Nanobody substitutions against a Fusobacterium sigma-70 region 4 protein

The target is an RNA polymerase sigma-70 region 4 domain-containing protein from Fusobacterium.

Target sequence: MAIIFIIGDNMTDEKIREIEEILFTYKDYCIINKDNKYADMIADVESALFVIRKNKRFDFIDLRYFKNMTYEEIAEELDVDIRTVFRIRKRLLSKLKLHFKIRRLL

Starting nanobody, numbered sequentially along the chain: EVQLVESGGGLVKPGGSLRLSCAASGRTISSLVMAWFRQAPGKEREFVSAINRAGSTDYADSVKGRFTISRDNAKNSLYLQMNSLRAEDTAVYYCAAYLYWSSYLRSANADYWGQGTLVTVSS

Co-folded model of the target and the binder:
Amino acid sequence: MAIIFIIGDNMTDEKIREIEEILFTYKDYCIINKDNKYADMIADVESALFVIRKNKRFDFIDLRYFKNMTYEEIAEELDVDIRTVFRIRKRLLSKLKLHFKIRRLL
Amino acid sequence: EVQLVESGGGLVKPGGSLRLSCAASGRTISSLVMAWFRQAPGKEREFVSAINRAGSTDYADSVKGRFTISRDNAKNSLYLQMNSLRAEDTAVYYCAAYLYWSSYLRSANADYWGQGTLVTVSS
Repeated sequence: MAIIFIIGDNMTDEKIREIEEILFTYKDYCIINKDNKYADMIADVESALFVIRKNKRFDFIDLRYFKNMTYEEIAEELDVDIRTVFRIRKRLLSKLKLHFKIRRLL
Repeated sequence: EVQLVESGGGLVKPGGSLRLSCAASGRTISSLVMAWFRQAPGKEREFVSAINRAGSTDYADSVKGRFTISRDNAKNSLYLQMNSLRAEDTAVYYCAAYLYWSSYLRSANADYWGQGTLVTVSS
């Protein structure tokens, strides 16, 4: 199944959910990509991540989506309250949304 | 299942050059994030250079301007061109590969490692 990202003038909660789904599955696509079948999708994801990589608490992306930690586990790891974790998530995903684009995989 | 085999190490005088090679098998090198690490006697393994899938490169400050990482997808091989070599560059050099990008690439936790090739810089 191809993952389709919508890039447009509307920045909705639906687009944020799609971005999160892709981030959660990115590692799996990298593992199965031994023949470069998913190279364009992986490159689009990595390009967006690279652009925002220097933002404060970017390590949230690794902890949440690549290590599959819960928000509560992340709060403990980063030594912040859970409301701060939600603020970090909102900030990083909002910035990522501005740079995120995905080509259709077929 | 990915296997990495380094070659090209040897003895070289200060100011000299060497080119290290790392032949990969089991997976196309363009589907990996590739890196070089080195370990001098009595020291911890340290990051030297990396190249991501898009071809963007990163270098340790100690080698910047002297070392160049590159890859050849047709030969499924990674290279490290080392120029202006110094005694402190003496180490075993390791090829490393990562299945996915993360902000932790500079750590020594690669998914695959080669056996290493010795580089000695001595008069």

All structures and binding effects here come from computation, not measurement.

1. What follows from p.Leu99Met and p.Tyr100Asp in the binder's CDR3, where Leu99 grazes target Cys30 and Ile31, and Tyr100 rests against target Tyr26, Lys27, Cys30 and Phe66? The pair is expected to hurt greatly. No reliable complex emerges; burying a charge in place of a ring is a plausible cause, though neither substitution is tested alone.

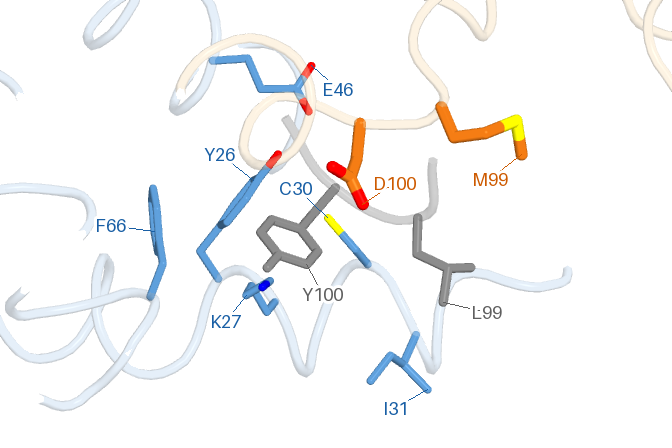
Binder p.Tyr100Asp and p.Leu99Met near target Tyr26, Cys30 and Phe66, with old side chains gray, new ones orange and target residues blue. Here and below, any dashes link polar atoms that lie close in one sampled model; the description keeps to bonds found in a majority of the models.

2. Binder Ser103 touches target Phe58 and hydrogen-bonds to Asp62, so what does p.Ser103Ile do? It is predicted to be harmless, without displacing the running best. Isoleucine packs against target Arg53 and Phe58, perhaps offsetting the lost hydrogen bonds.

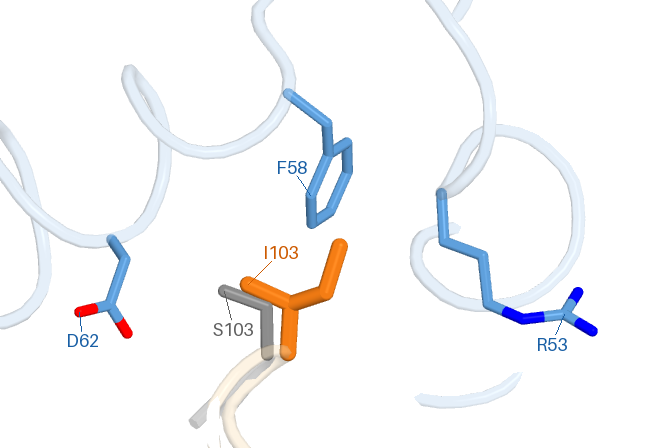
Binder p.Ser103Ile near target Arg53, Phe58 and Asp62.

3. How does p.Trp101Lys fare, given that the tryptophan lies against target Glu46, Leu49, Arg53 and Phe58 while its backbone hydrogen-bonds to Tyr26? The variant is predicted to bind worse. Lysine keeps only the Tyr26 and Glu46 contacts, suggesting that a slim, charged chain fills this pocket poorly.

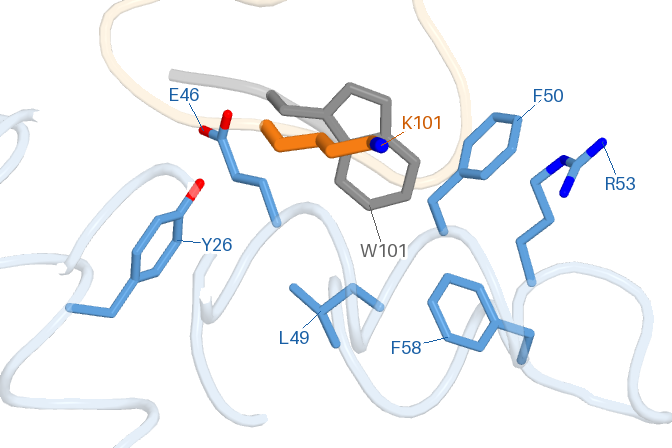
Binder p.Trp101Lys near target Glu46, Leu49 and Phe58.

4. What if p.Trp101Phe alters that pocket residue while p.Tyr104Asn replaces a ring touching target Asp62? Together they are expected to help, and both enter the running best. Phe101 keeps the tryptophan's partners and adds target Phe50, while Asn104 has no lasting contact and binder Ser103 loses its Asp62 bonds. The smaller ring at 101 may fit more comfortably.

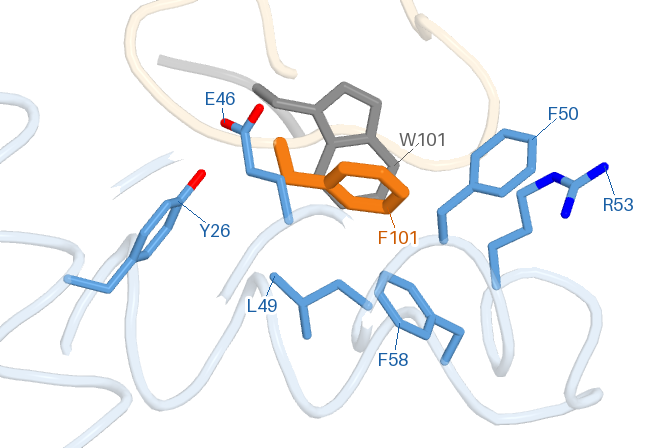
Binder p.Trp101Phe near target Leu49, Phe50 and Phe58.

5. What comes of p.Arg53Lys, p.Ser56Asn and p.Leu99Thr, when binder Arg53 touches target Ile42 and salt-bridges Glu46, Ser56 lacks a steady partner, and Leu99 grazes target Cys30? This design is predicted to bind better and becomes the running best. Lys53 keeps both partners and adds a backbone hydrogen bond to Glu46, Asn56 meets target Phe50, and Thr99 settles against Cys30. Binder Asp58 also gains a salt bridge to target Arg53, so CDR2 may sit more snugly overall.

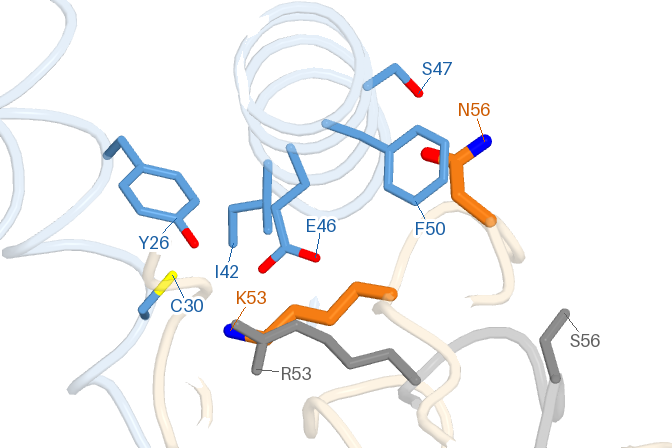
Binder p.Arg53Lys and p.Ser56Asn near target Ile42, Glu46 and Phe50.

6. Binder Asn56 rests on target Phe50, which Thr57 brushes, and binder Asp58 pairs with target Arg53; how do p.Asn56Thr, p.Thr57Ile and p.Asp58Trp fare? They are predicted to be very harmful. The model cannot place the binder reliably, so trading a salt bridge for bulk is only a suspected cause.

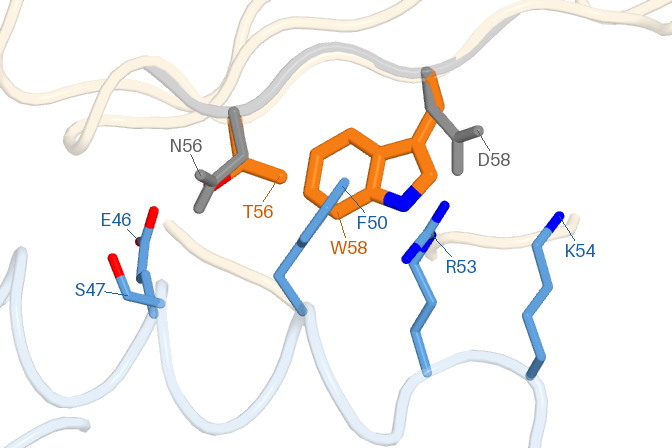
Binder p.Asp58Trp and p.Asn56Thr, overlaid on the earlier pose, near target Phe50 and Arg53.

7. What about p.Val33Tyr, p.Asn56Leu and p.Thr99Trp, replacing residues that respectively graze target Glu46, contact Phe50 and contact Cys30? Much worse binding is predicted. No dependable arrangement results, possibly because two large rings crowd sites that held small side chains.

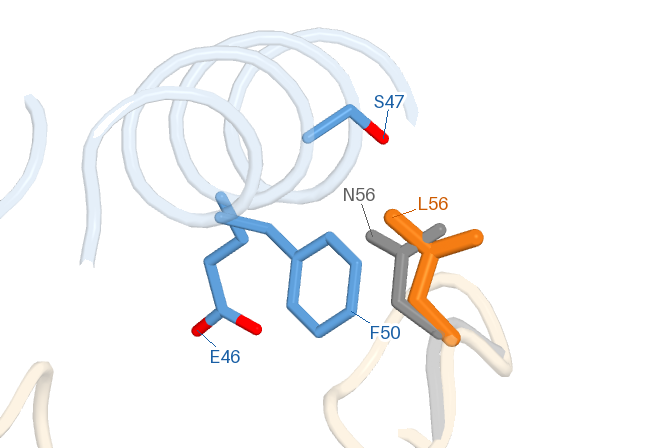
Binder p.Asn56Leu, overlaid on the earlier pose, near target Ser47 and Phe50.

8. Binder Arg27 hydrogen-bonds to the backbone of target Cys30, and binder Phe101 contacts target Glu46, Leu49, Phe50 and Arg53; what do p.Arg27His and p.Phe101Leu do? They are expected to hurt severely. His27 has no stable partner, and Leu101 keeps its backbone bond but packs against only Leu49 and Phe50. Both losses may contribute.

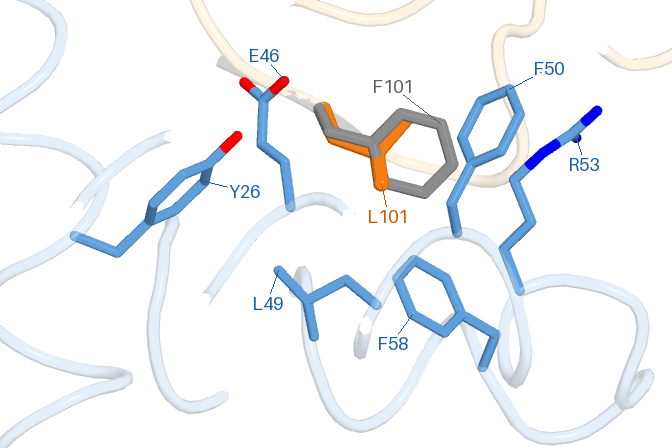
Binder p.Phe101Leu near target Glu46, Leu49 and Phe50.

9. What happens when p.Arg27Lys and p.Phe101Leu alter those same sites, and p.Ser102Arg replaces a serine hydrogen-bonded to target Asp62? The combination is predicted to be harmful. Binder Lys27 holds no steady contact, Leu101 misses target Glu46, and Arg102 only skims target Phe58 and Asp62. Lost hydrogen bonds and reduced packing probably add up.

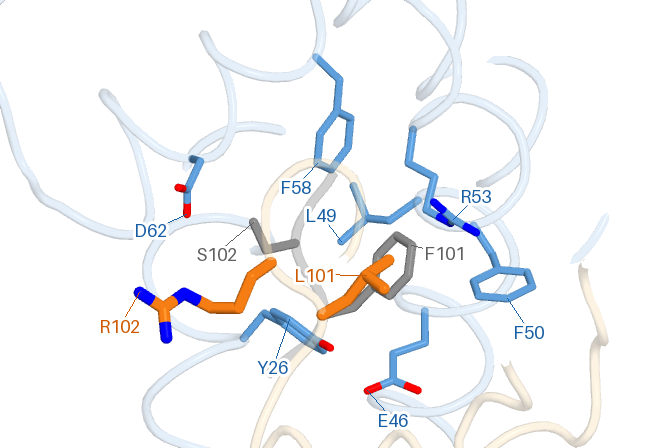
Binder p.Phe101Leu and p.Ser102Arg near target Phe50, Phe58 and Asp62.

10. How do p.Ala54Lys and p.Phe101Arg perform, where the alanine sits against target Ala43 and the ring against target Leu49 and Phe50? The design is predicted to bind far worse. It yields no trustworthy complex, perhaps because long, charged chains suit neither nonpolar spot.

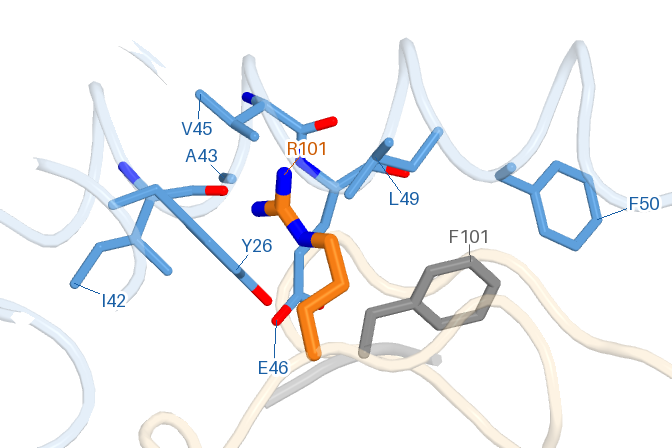
Binder p.Phe101Arg, overlaid on the earlier pose, near target Glu46, Leu49 and Phe50.

11. What does p.Phe101Tyr do alone, adding a hydroxyl to the ring that contacts target Glu46, Leu49, Phe50 and Arg53? It is predicted to be helpful and joins the running best. Tyrosine keeps the backbone bond to target Tyr26 and all the packing except that with Arg53. These contacts do not explain the gain.

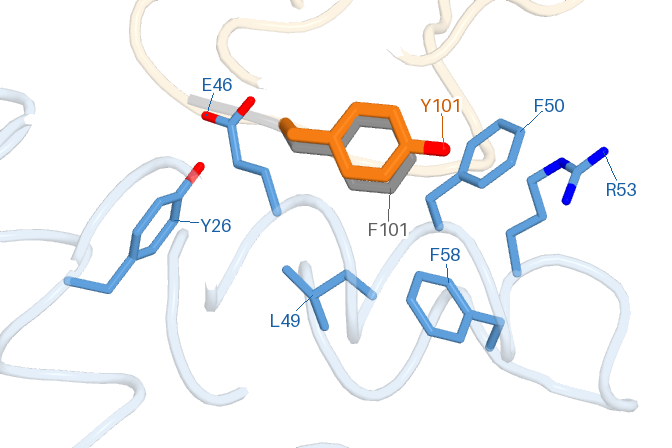
Binder p.Phe101Tyr near target Tyr26, Glu46 and Phe50.

12. With binder Tyr101 in that pocket, Arg106 brushing target Asp59 and Asn109 hydrogen-bonded to target Lys67, what follows from p.Tyr101Asn, p.Arg106Leu and p.Asn109Thr? The set is expected to hurt badly. No convincing placement is found; losing the ring may matter, but so may the other changes.

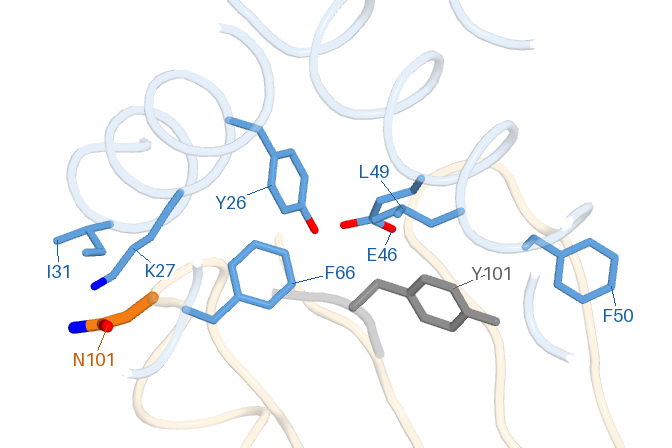
Binder p.Tyr101Asn, overlaid on the earlier pose, near target Tyr26, Leu49 and Phe50.

13. What results from p.Leu32Tyr, at a site without steady contact, plus p.Tyr101Phe in the pocket and p.Asn109Ser at the partner of target Lys67? Binding is predicted to be worse. Tyr32 finds no partner, Phe101 exchanges target Phe50 for Phe58, and Ser109 loses the hydrogen bond. That loss and the reversal of the tyrosine gain are likely contributors.

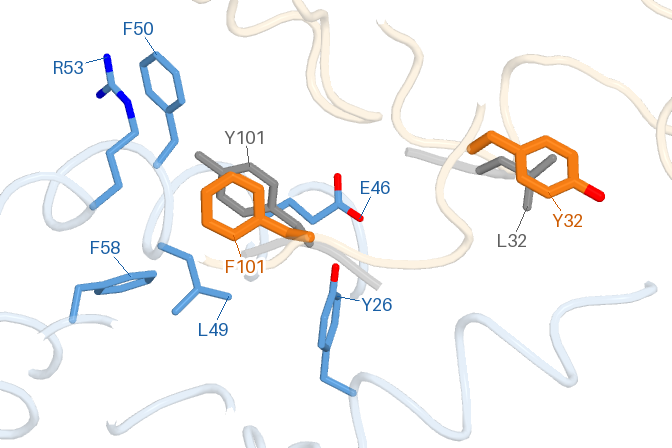
Binder p.Tyr101Phe and p.Leu32Tyr, with target Leu49, Phe50 and Phe58.

14. How does the pocket substitution p.Tyr101Phe fare alongside p.Asn104Arg and p.Leu105Phe, when binder Asn104 only skims target Asp59 and Asp62, and Leu105 lacks a steady partner? The trio is expected to help and forms the new running best. Arg104 salt-bridges target Asp59 and hydrogen-bonds to the backbones of target Arg53, Asn55 and Lys56. Phe101 adds target Arg53 and Phe58, while Phe105 stays unengaged. Arginine's charge and multiple donors plausibly drive the gain, though its effect is not isolated.

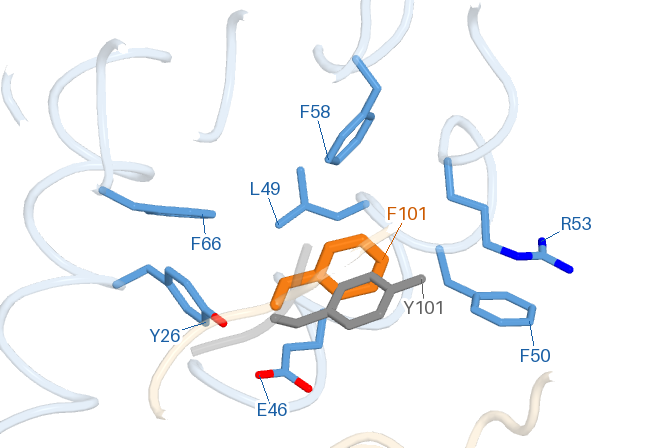
Binder p.Tyr101Phe near target Phe50, Arg53 and Phe58.

15. Binder Lys53 touches target Ile42 and salt-bridges Glu46, so what does reverting it with p.Lys53Arg do? The reversal is predicted to be harmful. Arginine keeps those contacts and adds target Tyr26 and Cys30, but binder Arg104 loses its bond to target Arg53. The larger group may shift the binder unfavorably.

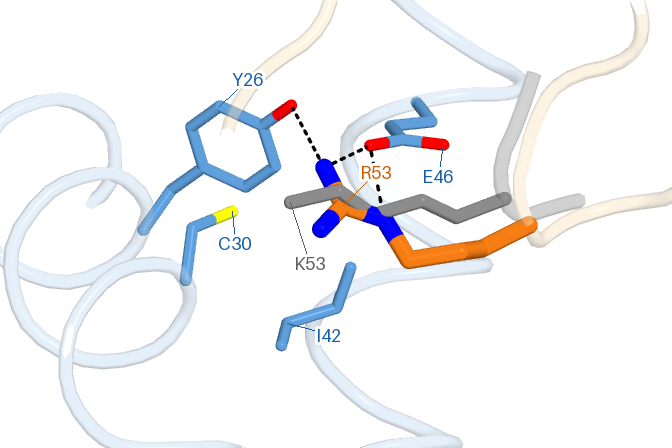
Binder p.Lys53Arg near target Tyr26, Cys30, Ile42 and Glu46.

16. And what of p.Lys53Trp, at the same partner of target Ile42 and Glu46? This variant is predicted to bind far worse. Tryptophan reaches target Asn33 and Ala39 and hydrogen-bonds to Glu46, but cannot form the salt bridge. Binder Ala54, Tyr100 and Arg104 each lose a contact, suggesting that bulk compounds the missing charge.

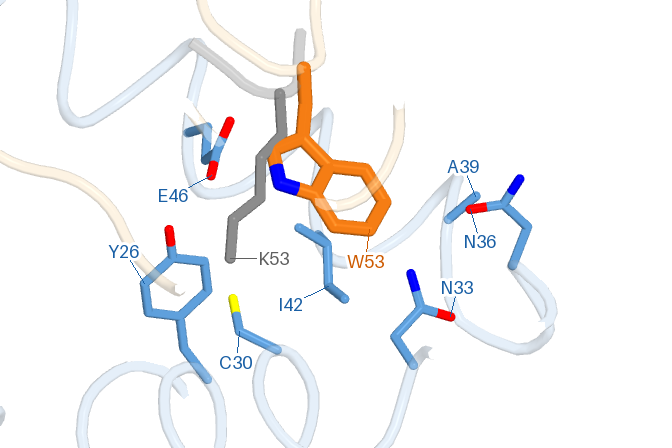
Binder p.Lys53Trp near target Asn33, Ala39, Ile42 and Glu46.

17. What does p.Phe101Trp bring, where phenylalanine meets target Glu46, Leu49, Phe50, Arg53 and Phe58? It is expected to hurt. Tryptophan retains every partner, so the local contacts offer no explanation. A shift in seating might, since binder Tyr100 leaves target Ile31 and binder Lys64 approaches the like-charged target Lys54.

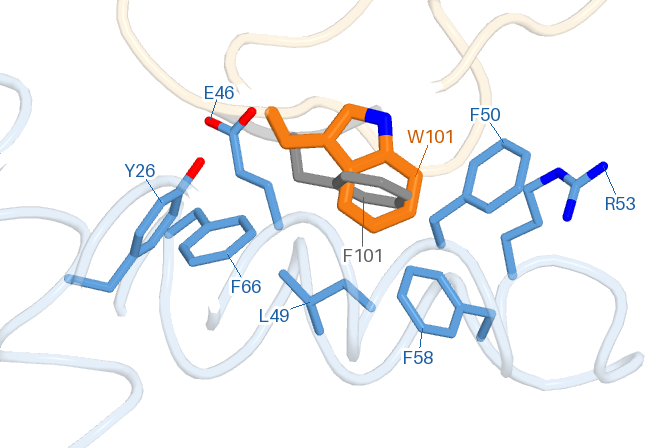
Binder p.Phe101Trp near target Leu49, Phe50 and Phe58.

18. Binder Asn52 lies against target Glu46; what is the effect of p.Asn52Ser? It is predicted to be very harmful. Serine scarcely reaches Glu46, binder Tyr100 loses target Ile31, and binder Arg104 loses its bond to target Arg53. Asparagine's extra length may brace the wider interface.

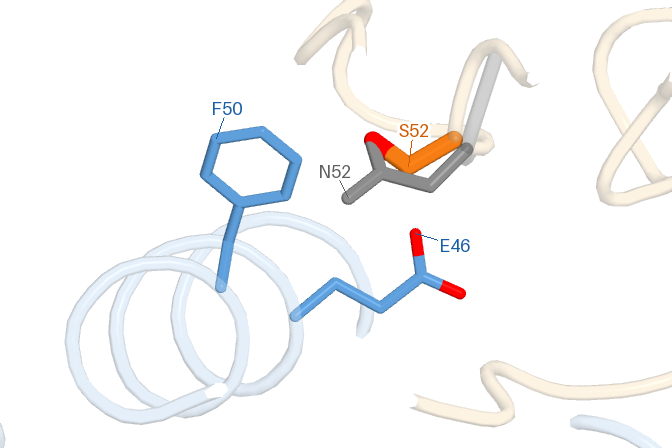
Binder p.Asn52Ser near target Glu46 and Phe50.

The overall best design comes from trial 14 and carries p.Arg53Lys, p.Ser56Asn, p.Leu99Thr, p.Trp101Phe, p.Tyr104Arg and p.Leu105Phe relative to the start. It is predicted to bind far better than the starting nanobody, with a confidently modelled interface.

Final sequence: EVQLVESGGGLVKPGGSLRLSCAASGRTISSLVMAWFRQAPGKEREFVSAINKAGNTDYADSVKGRFTISRDNAKNSLYLQMNSLRAEDTAVYYCAAYTYFSSRFRSANADYWGQGTLVTVSS

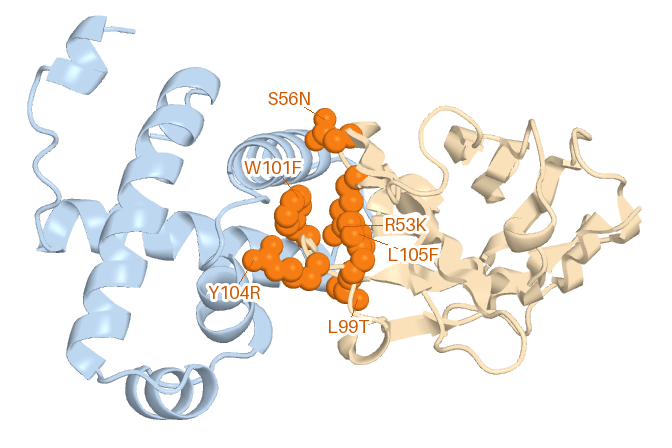
The final complex, with the target pale blue, the binder pale orange and side chains that differ from the start as orange spheres.

The predictions favor a single aromatic ring at binder position 101, against target Glu46, Leu49 and Phe50. In direct comparisons tyrosine beats phenylalanine, which beats tryptophan, although tyrosine is untested alongside Arg104. They also favor binder Asn52 and Lys53 around target Glu46. Less directly, grouped substitutions support binder Tyr100 against the target's Tyr26 and Phe66 patch, Asp58 opposite target Arg53, Arg104 by target Asp59 and the neighboring loop, and hydrogen bonds from binder Arg27 and Asn109.

The changes to avoid in the binder, on these predictions, are nonaromatic residues at 101, shortening 52 to serine, and enlarging or neutralizing 53, even when the larger side chain touches more of the target.